# Nanobody mutations at the surface of a DNA alkylation repair enzyme

The target was a DNA alkylation repair enzyme from Eubacteriales.

Target sequence: MKDSRELTDVRKELELLADEPYRVFHSRLLPGTENILGVRVPRLWKLARRLVKEEGSGYLGRAGDDTYEEIMLQGMVIGLLKEDTGQMLKRLPAFMAKAENWAHCDIVCSGLKKVKDDRESVLAFLKPYISSEREFEARFAIVLLLDYYIDEDYIDTTLELLQQAVHPGYYVKMAVAWALSVCYVQFPEKTLACMREGQFDDFTYNKALQKITESFRVDKEEKTFIRSLKR

Starting nanobody, numbered sequentially along its chain: QVQLVESGGGLVQAGGSLRLSCAASGSDFDFLDMGWYRQAPGKQREVVATSSRSGNTNYADSVKGRFTISRDNDKNTVDLQMNNLKPEDTADYYCRAYLVYGGEGASSYWGQGTQVTVSS

The two are predicted to dock like this:
Amino acid sequence: MKDSRELTDVRKELELLADEPYRVFHSRLLPGTENILGVRVPRLWKLARRLVKEEGSGYLGRAGDDTYEEIMLQGMVIGLLKEDTGQMLKRLPAFMAKAENWAHCDIVCSGLKKVKDDRESVLAFLKPYISSEREFEARFAIVLLLDYYIDEDYIDTTLELLQQAVHPGYYVKMAVAWALSVCYVQFPEKTLACMREGQFDDFTYNKALQKITESFRVDKEEKTFIRSLKR
Amino acid sequence: QVQLVESGGGLVQAGGSLRLSCAASGSDFDFLDMGWYRQAPGKQREVVATSSRSGNTNYADSVKGRFTISRDNDKNTVDLQMNNLKPEDTADYYCRAYLVYGGEGASSYWGQGTQVTVSS
């Protein structure tokens, strides 16, 4: 256990790593997010790994919430801890409640490799969040489905849960559309049946069709068919 | 804008191995879905293997069990380990990056390609 005299000054490290041209660029992708310092994601992963190595879960007890990057680091650290999936799931709600944008959801979800160790427990965990009133809690659950639950074992459950994601927020609808497009590429018949028979609103439905036509794995004739399904 | 540079192609005997590497620059690698594609003479370009931004991998049936895609977010690289190579694996191999912002999709970027020739 590292004593307090050797603890990394995270805010100082982030300020030293800040890249103003990147901040200007990245801020345009995150409307409504404030206090972006402009630290590139690979540098955040490197800092998160250092924090885990030096402090383990102790870092989460002192983590700051003042900047976009500090919140991101909390989610990154949760995914990197050498703890079982159950302990990870106990820590995630505190981060999910702080998530303010799509990048918090998407980047942190991509780092949750322990999901693969116990997909049933994570599925049970995420189900109540699909209908969360908080946009980025709901998005987080949908991105978990997209990242870890599109295969033979889980496709039917994933399609069923995507129908239950009814939050009106733009970033929830986009995540559902995105997830449907990924489902289509691997399971076209099941996904189309779900889209035809499901209760998706017209925006989400048409956006999913658009995303399918943007895939390089869908040929020109198939794209023409998909476009014909527009409502 | 993303720039991609492939390396590692060459001539190899059937049954041999090669490792292709693709270095990406210009954007955060964590926002890139990456893939390897190939085009044999007189044929259409086809997907070989993909690695999503979250590390999910998919393979063409013709290469399953023989090829492995891997990514290194610290080096901004995606590699294709090709084992038990067959003459039908002869092709130009291309790296592709698909830049994704919050699921909105954006631009697809291609490398210049690297030639793989498998002799019998």

All structures and binding effects here were computed, and experiments might show something different.

## CDR3 and CDR2

The first variant carried G103S in CDR3, where the backbone of the binder's Gly103 had hydrogen-bonded to target Lys211. Swapping in serine was predicted to leave a weaker binder than the starting design, which remained the reference. Ser103 made no lasting contact and the pose shifted. Binder Gly102 lost its bond to target Arg139, and contacts around target Glu214 and Phe216 rearranged. The loop may have needed a backbone shape that glycine adopts more easily.

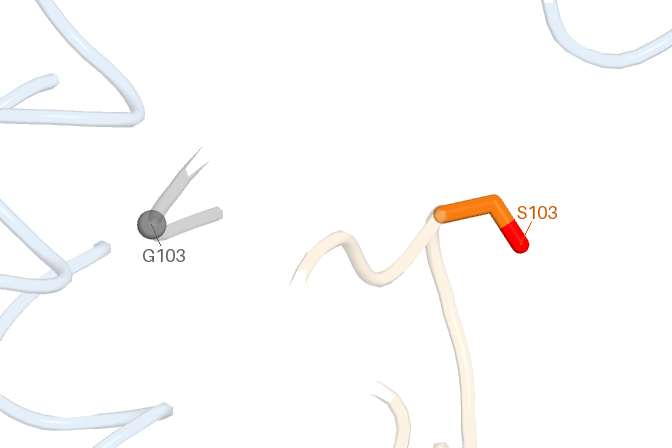
G103S, with the old binder laid onto the new pose and no target residue near enough to draw; close-ups show the old side chain in gray, the new one in orange and target residues in blue. Here and below, any dashes link polar atoms that lie close in one sampled model; a bond that most other predictions lack is treated as absent in the text.

R53Y replaced a CDR2 arginine that had formed a salt bridge with target Asp147, hydrogen-bonded to the backbone of target Asp106, and rested against that residue and Trp178. The model suggested that R53Y left affinity far lower than before, and the mutation was dropped. The variant could not be placed on the target with confidence. Tyrosine presumably lacked the charge and flexible reach that this acidic site favored.

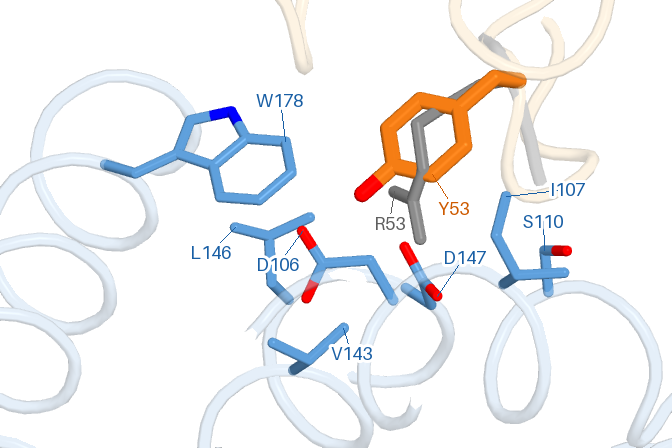
R53Y laid onto the earlier design's pose, among target residues including Asp106, Asp147 and Trp178.

E104Q removed a charge from CDR3. Binder Glu104 had hydrogen-bonded to target Tyr170, touched Met174 and bonded through its backbone to Lys211. Predicted affinity showed no real departure from the reference, so glutamate stayed. Gln104 lay against target Tyr170 and Met174 without those hydrogen bonds, and framework Val47 met target Arg217. Neither the charge nor the bonds appeared essential in this setting.

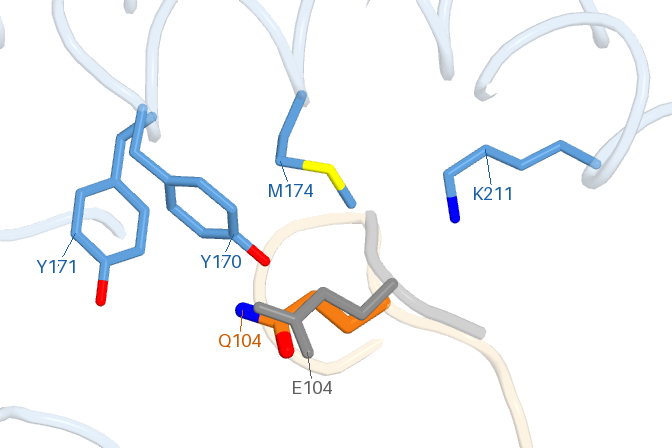
E104Q beside target Tyr170, Tyr171, Met174 and Lys211.

The next variant combined T57A and N58Y in CDR2 with Y98L in CDR3. Thr57 had made no stable contact, Asn58 had only grazed target Gln186 and Arg217, and Tyr98 had brushed target Glu214. With these mutations in place, the modelled target was engaged better than by the reference, and the variant became the new reference.

Tyr58 lay against target Arg217 and hydrogen-bonded to it, Leu98 settled on target Phe216, and Ala57 just reached target Gln186. Binder Asp33, Tyr37 and Thr50 also gained contact with Phe216, while binder Trp110 left it and Arg53 stopped packing against target Asp106. A closer fit around the target's Phe216–Arg217 loop was the likely benefit, though no single mutation could be credited.

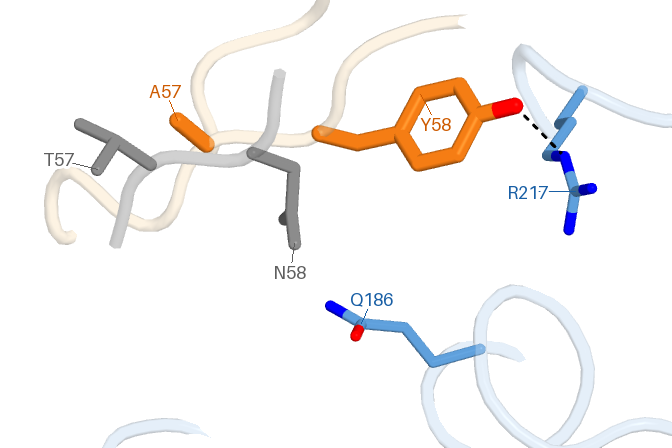
N58Y and T57A beside target Gln186 and Arg217.

## CDR3 against the target's helices

Y101K replaced a CDR3 tyrosine that had nestled against target Phe25, Leu29 and Trp102. Carrying Y101K, the binder formed a weaker predicted interaction than the reference, which was retained. Lys101 still reached Leu29 and Trp102 but lost Phe25, and binder Gly102 lost its bond to target Arg139. Binder Arg53 and Ser54 gained contacts with target Asp106 and Asp147, respectively. A slender, charged side chain probably covered the hydrophobic patch less well than a ring.

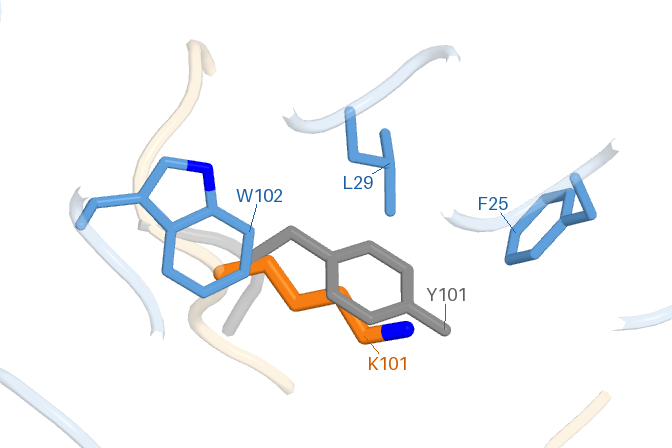
Y101K beside target Phe25, Leu29 and Trp102.

L98F, V100A and E104I came together in CDR3. Leu98 had touched target Phe216, Val100 had touched target Trp178, and Glu104 had lain against target Tyr170 and Met174, hydrogen-bonding to the tyrosine. Swapping in this set was expected to leave a far weaker binder, and it was discarded. Phe98 kept the Phe216 contact, but Ala100 fell short of Trp178. Ile104 met target Tyr170, Tyr171 and Met174 without a hydrogen bond. These modest changes did not clearly explain so large a decline.

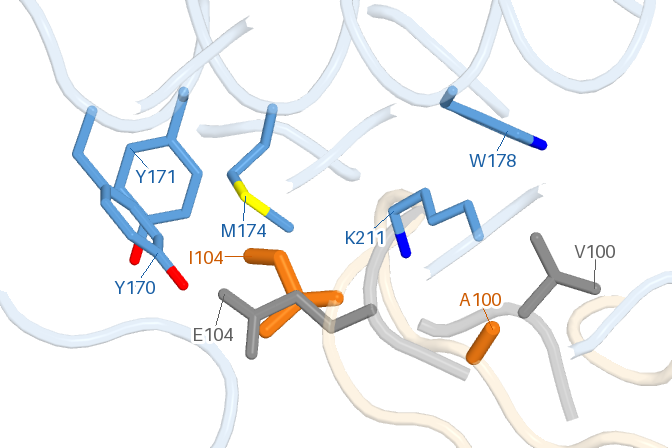
E104I and V100A with target Tyr170, Tyr171, Met174, Trp178 and Lys211.

## CDR1 and its neighboring loops

D28E lengthened a CDR1 aspartate that had hydrogen-bonded to target Tyr22 and leaned on Tyr22 and Val41. The model suggested that D28E left affinity about where it was, and the reference kept aspartate. Glu28 preserved the Tyr22 interactions but lost Val41, so either acid seemed able to serve here.

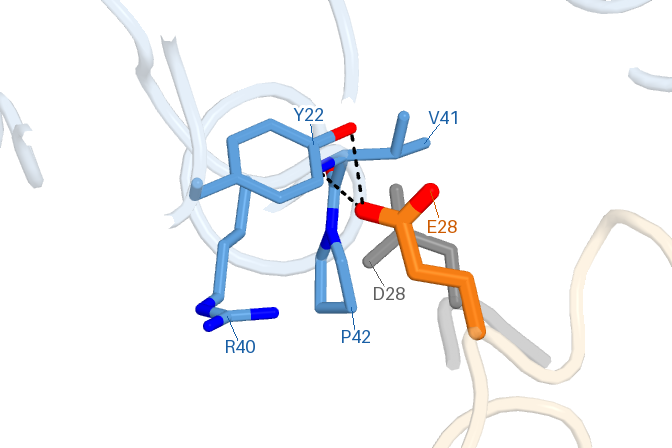
D28E beside target Tyr22, Arg40, Val41 and Pro42.

F31M, A57S and G102S altered one position in each CDR. Phe31 had sat against target Val41, Trp102 and Ile107, Ala57 had skimmed target Gln186, and the Gly102 backbone had bonded to target Arg139. Computed affinity showed a steep decline from the reference, and none of the mutations was kept. No reliable pose emerged. Losing the ring from a hydrophobic site or restricting the glycine backbone could each have contributed, but their effects could not be separated.

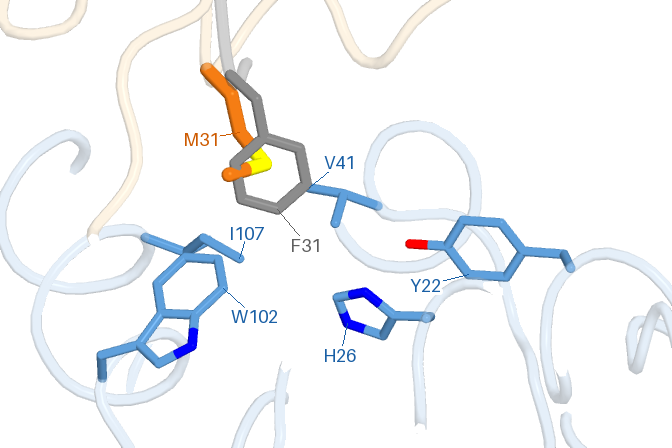
F31M with target Tyr22, His26, Val41, Trp102 and Ile107.

D30N, N56R and G102I also spanned the CDRs. Asp30 had touched target Val41 and hydrogen-bonded to Trp45, Asn56 had bonded to the backbone of target Asp147, and Gly102 had held target Arg139. With these in place, the target was predicted to be engaged worse than by the reference, which stood.

Asn30 kept only Val41, and Arg56 bonded instead to the backbone of target Leu146. Ile102 gave up Arg139 for target Leu29, while binder Tyr101 lost Leu29 and Phe25 and binder Glu104 lost its bond to target Tyr170. Isoleucine may have crowded the neighboring tyrosine, though the other mutations could have shared the cost.

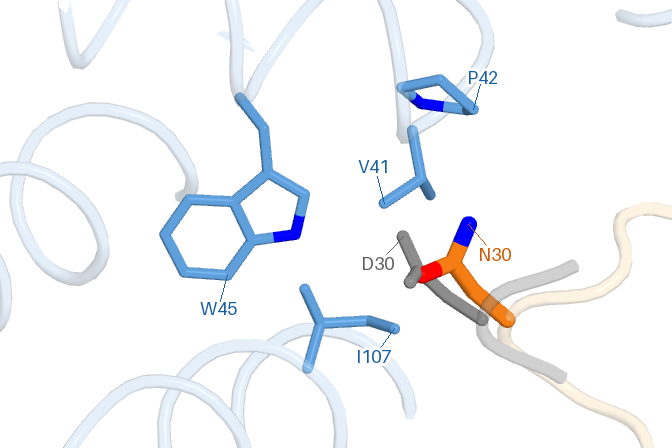
D30N beside target Val41, Pro42, Trp45 and Ile107.

R53K exchanged one positive side chain for another in CDR2, where Arg53 had engaged target Asp106, Asp147 and Trp178. Carrying lysine, the binder formed a weaker modelled interaction than the reference, so arginine stayed. Lys53 reproduced the hydrogen bond, salt bridge and packing, and the contacts therefore did not explain the decline. Arginine's broad, flat guanidinium group may have fitted the site better than either lysine's amine or tyrosine's ring.

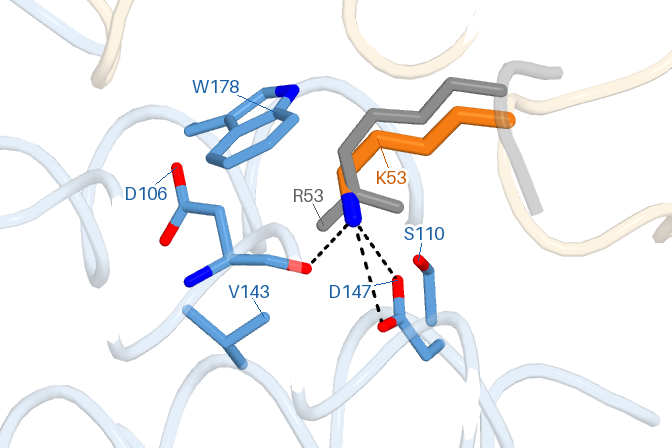
R53K among target Asp106, Ser110, Val143, Asp147 and Trp178.

D30E and G35P in CDR1 were combined with L98I in CDR3. Asp30 had contacted target Val41 and Trp45, while Leu98 had rested on target Phe216 and Gly35 had scarcely reached it. Swapping in these mutations left a far weaker binder in the prediction, and the reference was unchanged.

Glu30 kept Val41 but lost the Trp45 bond, Pro35 had no persistent contact, and Ile98 only brushed target Glu214. Binder Asp33 and Arg96 came away from Phe216, and binder Tyr58 moved its packing from target Arg217 to Gln186. Proline's backbone constraint or isoleucine's branching may have disturbed the surface that received the target loop, but neither was tested alone.

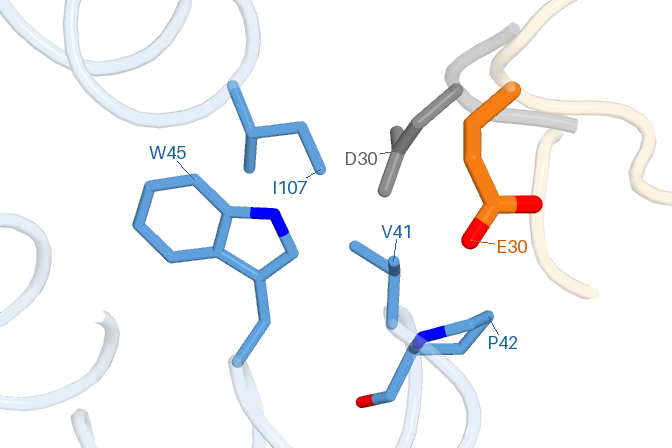
D30E beside target Val41, Pro42, Trp45 and Ile107.

## CDR2 and the far side of CDR3

G105W put a large ring system on a CDR3 glycine that had made only glancing contact with target Lys211 and Glu214. The model suggested that affinity stayed about where it was, and the mutation was not carried forward. Trp105 merely grazed Lys211, while binder Arg53 regained packing against target Asp106. There seemed to be room for the bulk, but the ring found no snug fit.

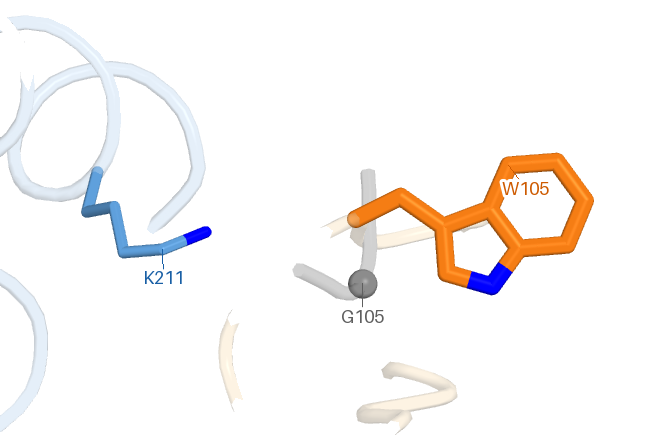
G105W beside target Lys211.

Y58K replaced the CDR2 tyrosine that had lain along target Arg217 and hydrogen-bonded to it. Predicted affinity registered a large decline from the reference, so tyrosine was retained. Lys58 still touched Arg217 but made no hydrogen bond. Binder Ser54 and Asn56 also lost their bonds to target Lys113 and Asp147, respectively. Replacing a ring with a positive charge beside arginine probably unsettled the wider CDR2 loop.

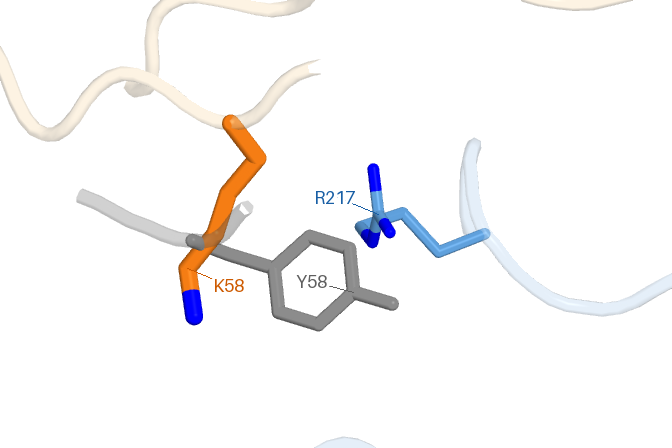
Y58K beside target Arg217.

S54V changed a CDR2 serine that had touched and hydrogen-bonded to target Asp147, with its backbone bonded to target Lys113. With valine in place, the target was engaged better in the model, and this variant became the reference. Val54 made neither bond but fitted against target Ser110 and Asp147. Its packing apparently outweighed the polar contacts, which often add little when water can satisfy the same groups.

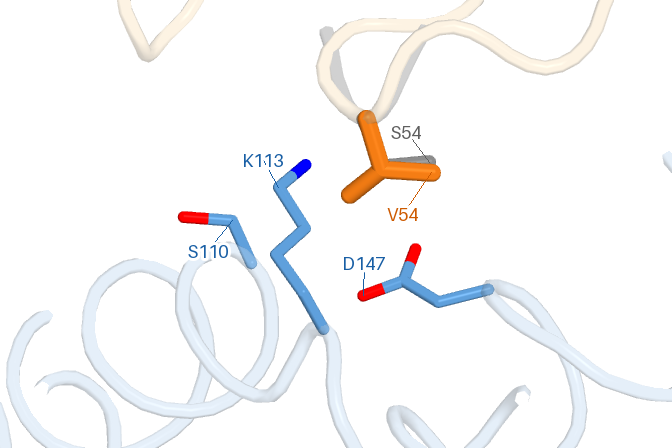
S54V beside target Ser110, Lys113 and Asp147.

G105L placed leucine at the CDR3 glycine that still lay at the fringe of target Lys211 and Glu214. Carrying G105L, the binder formed a stronger predicted interaction than the reference and replaced it. Leu105 pressed against Glu214, and binder Glu104 gained a salt bridge to target Lys207 while giving up its packing on target Tyr170. Leucine seemed to fit a surface that tryptophan had missed, and may also have helped position its acidic neighbor.

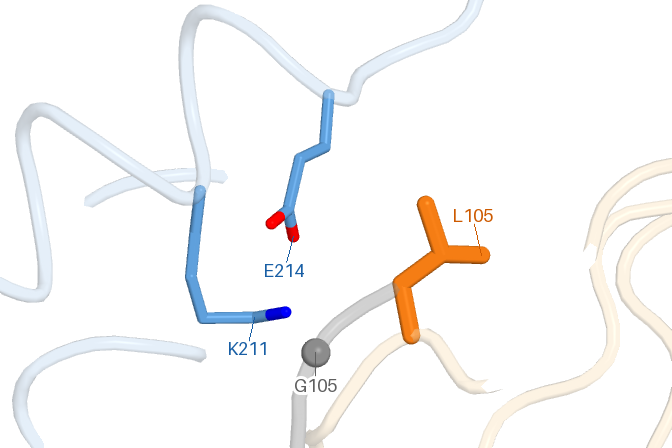
G105L beside target Lys211 and Glu214.

V100I, Y101K and A106Q were combined in CDR3. In this reference, neither Val100 nor Ala106 had held a steady contact, while Tyr101 had covered target Phe25, Leu29 and Trp102. Swapping in the set was predicted to leave an about equally good binder, and the reference was kept.

Ile100 reached target Trp178, Lys101 again kept Leu29 and Trp102 without Phe25, and Gln106 lightly touched Leu29. Binder Ser27 gained contacts with target Arg40 and Pro42, including a hydrogen bond to the arginine. These gains may have offset the cost seen for Y101K alone, although the reference had also changed since then.

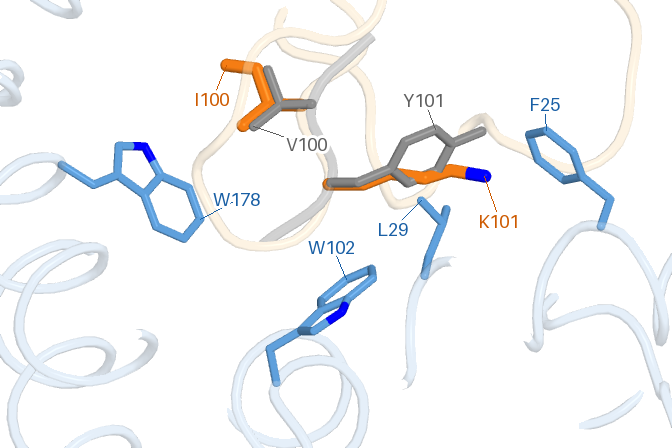
Y101K and V100I with target Phe25, Leu29, Trp102 and Trp178.

## The whole interface

The best design carried S54V, T57A, N58Y, Y98L and G105L. It was predicted to bind far better than the starting nanobody, with a confidently modelled interface.

Final nanobody: QVQLVESGGGLVQAGGSLRLSCAASGSDFDFLDMGWYRQAPGKQREVVATSSRVGNAYYADSVKGRFTISRDNDKNTVDLQMNNLKPEDTADYYCRALLVYGGELASSYWGQGTQVTVSS

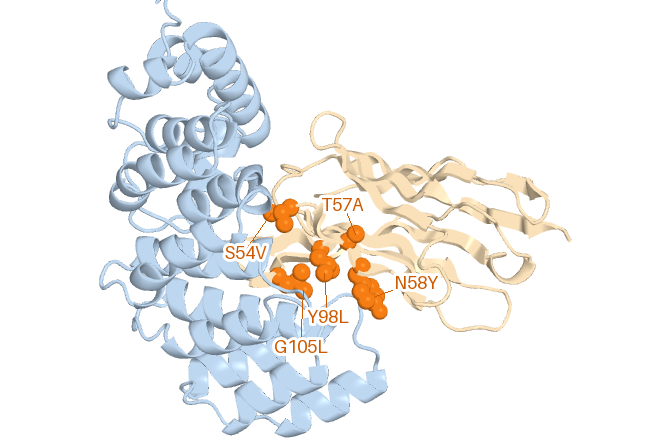
The final complex, with the target in pale blue, the binder in pale orange and side chains that differ from the start as orange spheres.

In CDR2, the predictions favored arginine at binder position 53, facing target Asp106, Asp147 and Trp178, with a small hydrophobic valine next to it at 54. They also favored a close fit around the target's Phe216–Arg217 loop. Binder Tyr58 met the arginine, while binder Asp33, Tyr37, Thr50, Arg96 and Leu98 surrounded the phenylalanine.

On the hydrophobic surface around target Trp102, the favored design kept aromatic rings at binder positions 31 and 101, although Phe31 was never changed alone and Lys101 was tolerated in one combination. In CDR3, the predictions favored glycines at 102 and 103 for backbone hydrogen bonds, with the clearer evidence at 103, and leucine at 105 against target Glu214. Conservative mutations at binder positions 28 and 104 made little difference.

The predictions argued against replacing binder Arg53, even with lysine, against lysine at 58 beside target Arg217, and against serine at 103. Combinations that altered binder Asp30, Phe31, Gly35, Leu98 or Gly102 also fared poorly, though the blame could not be assigned to individual mutations.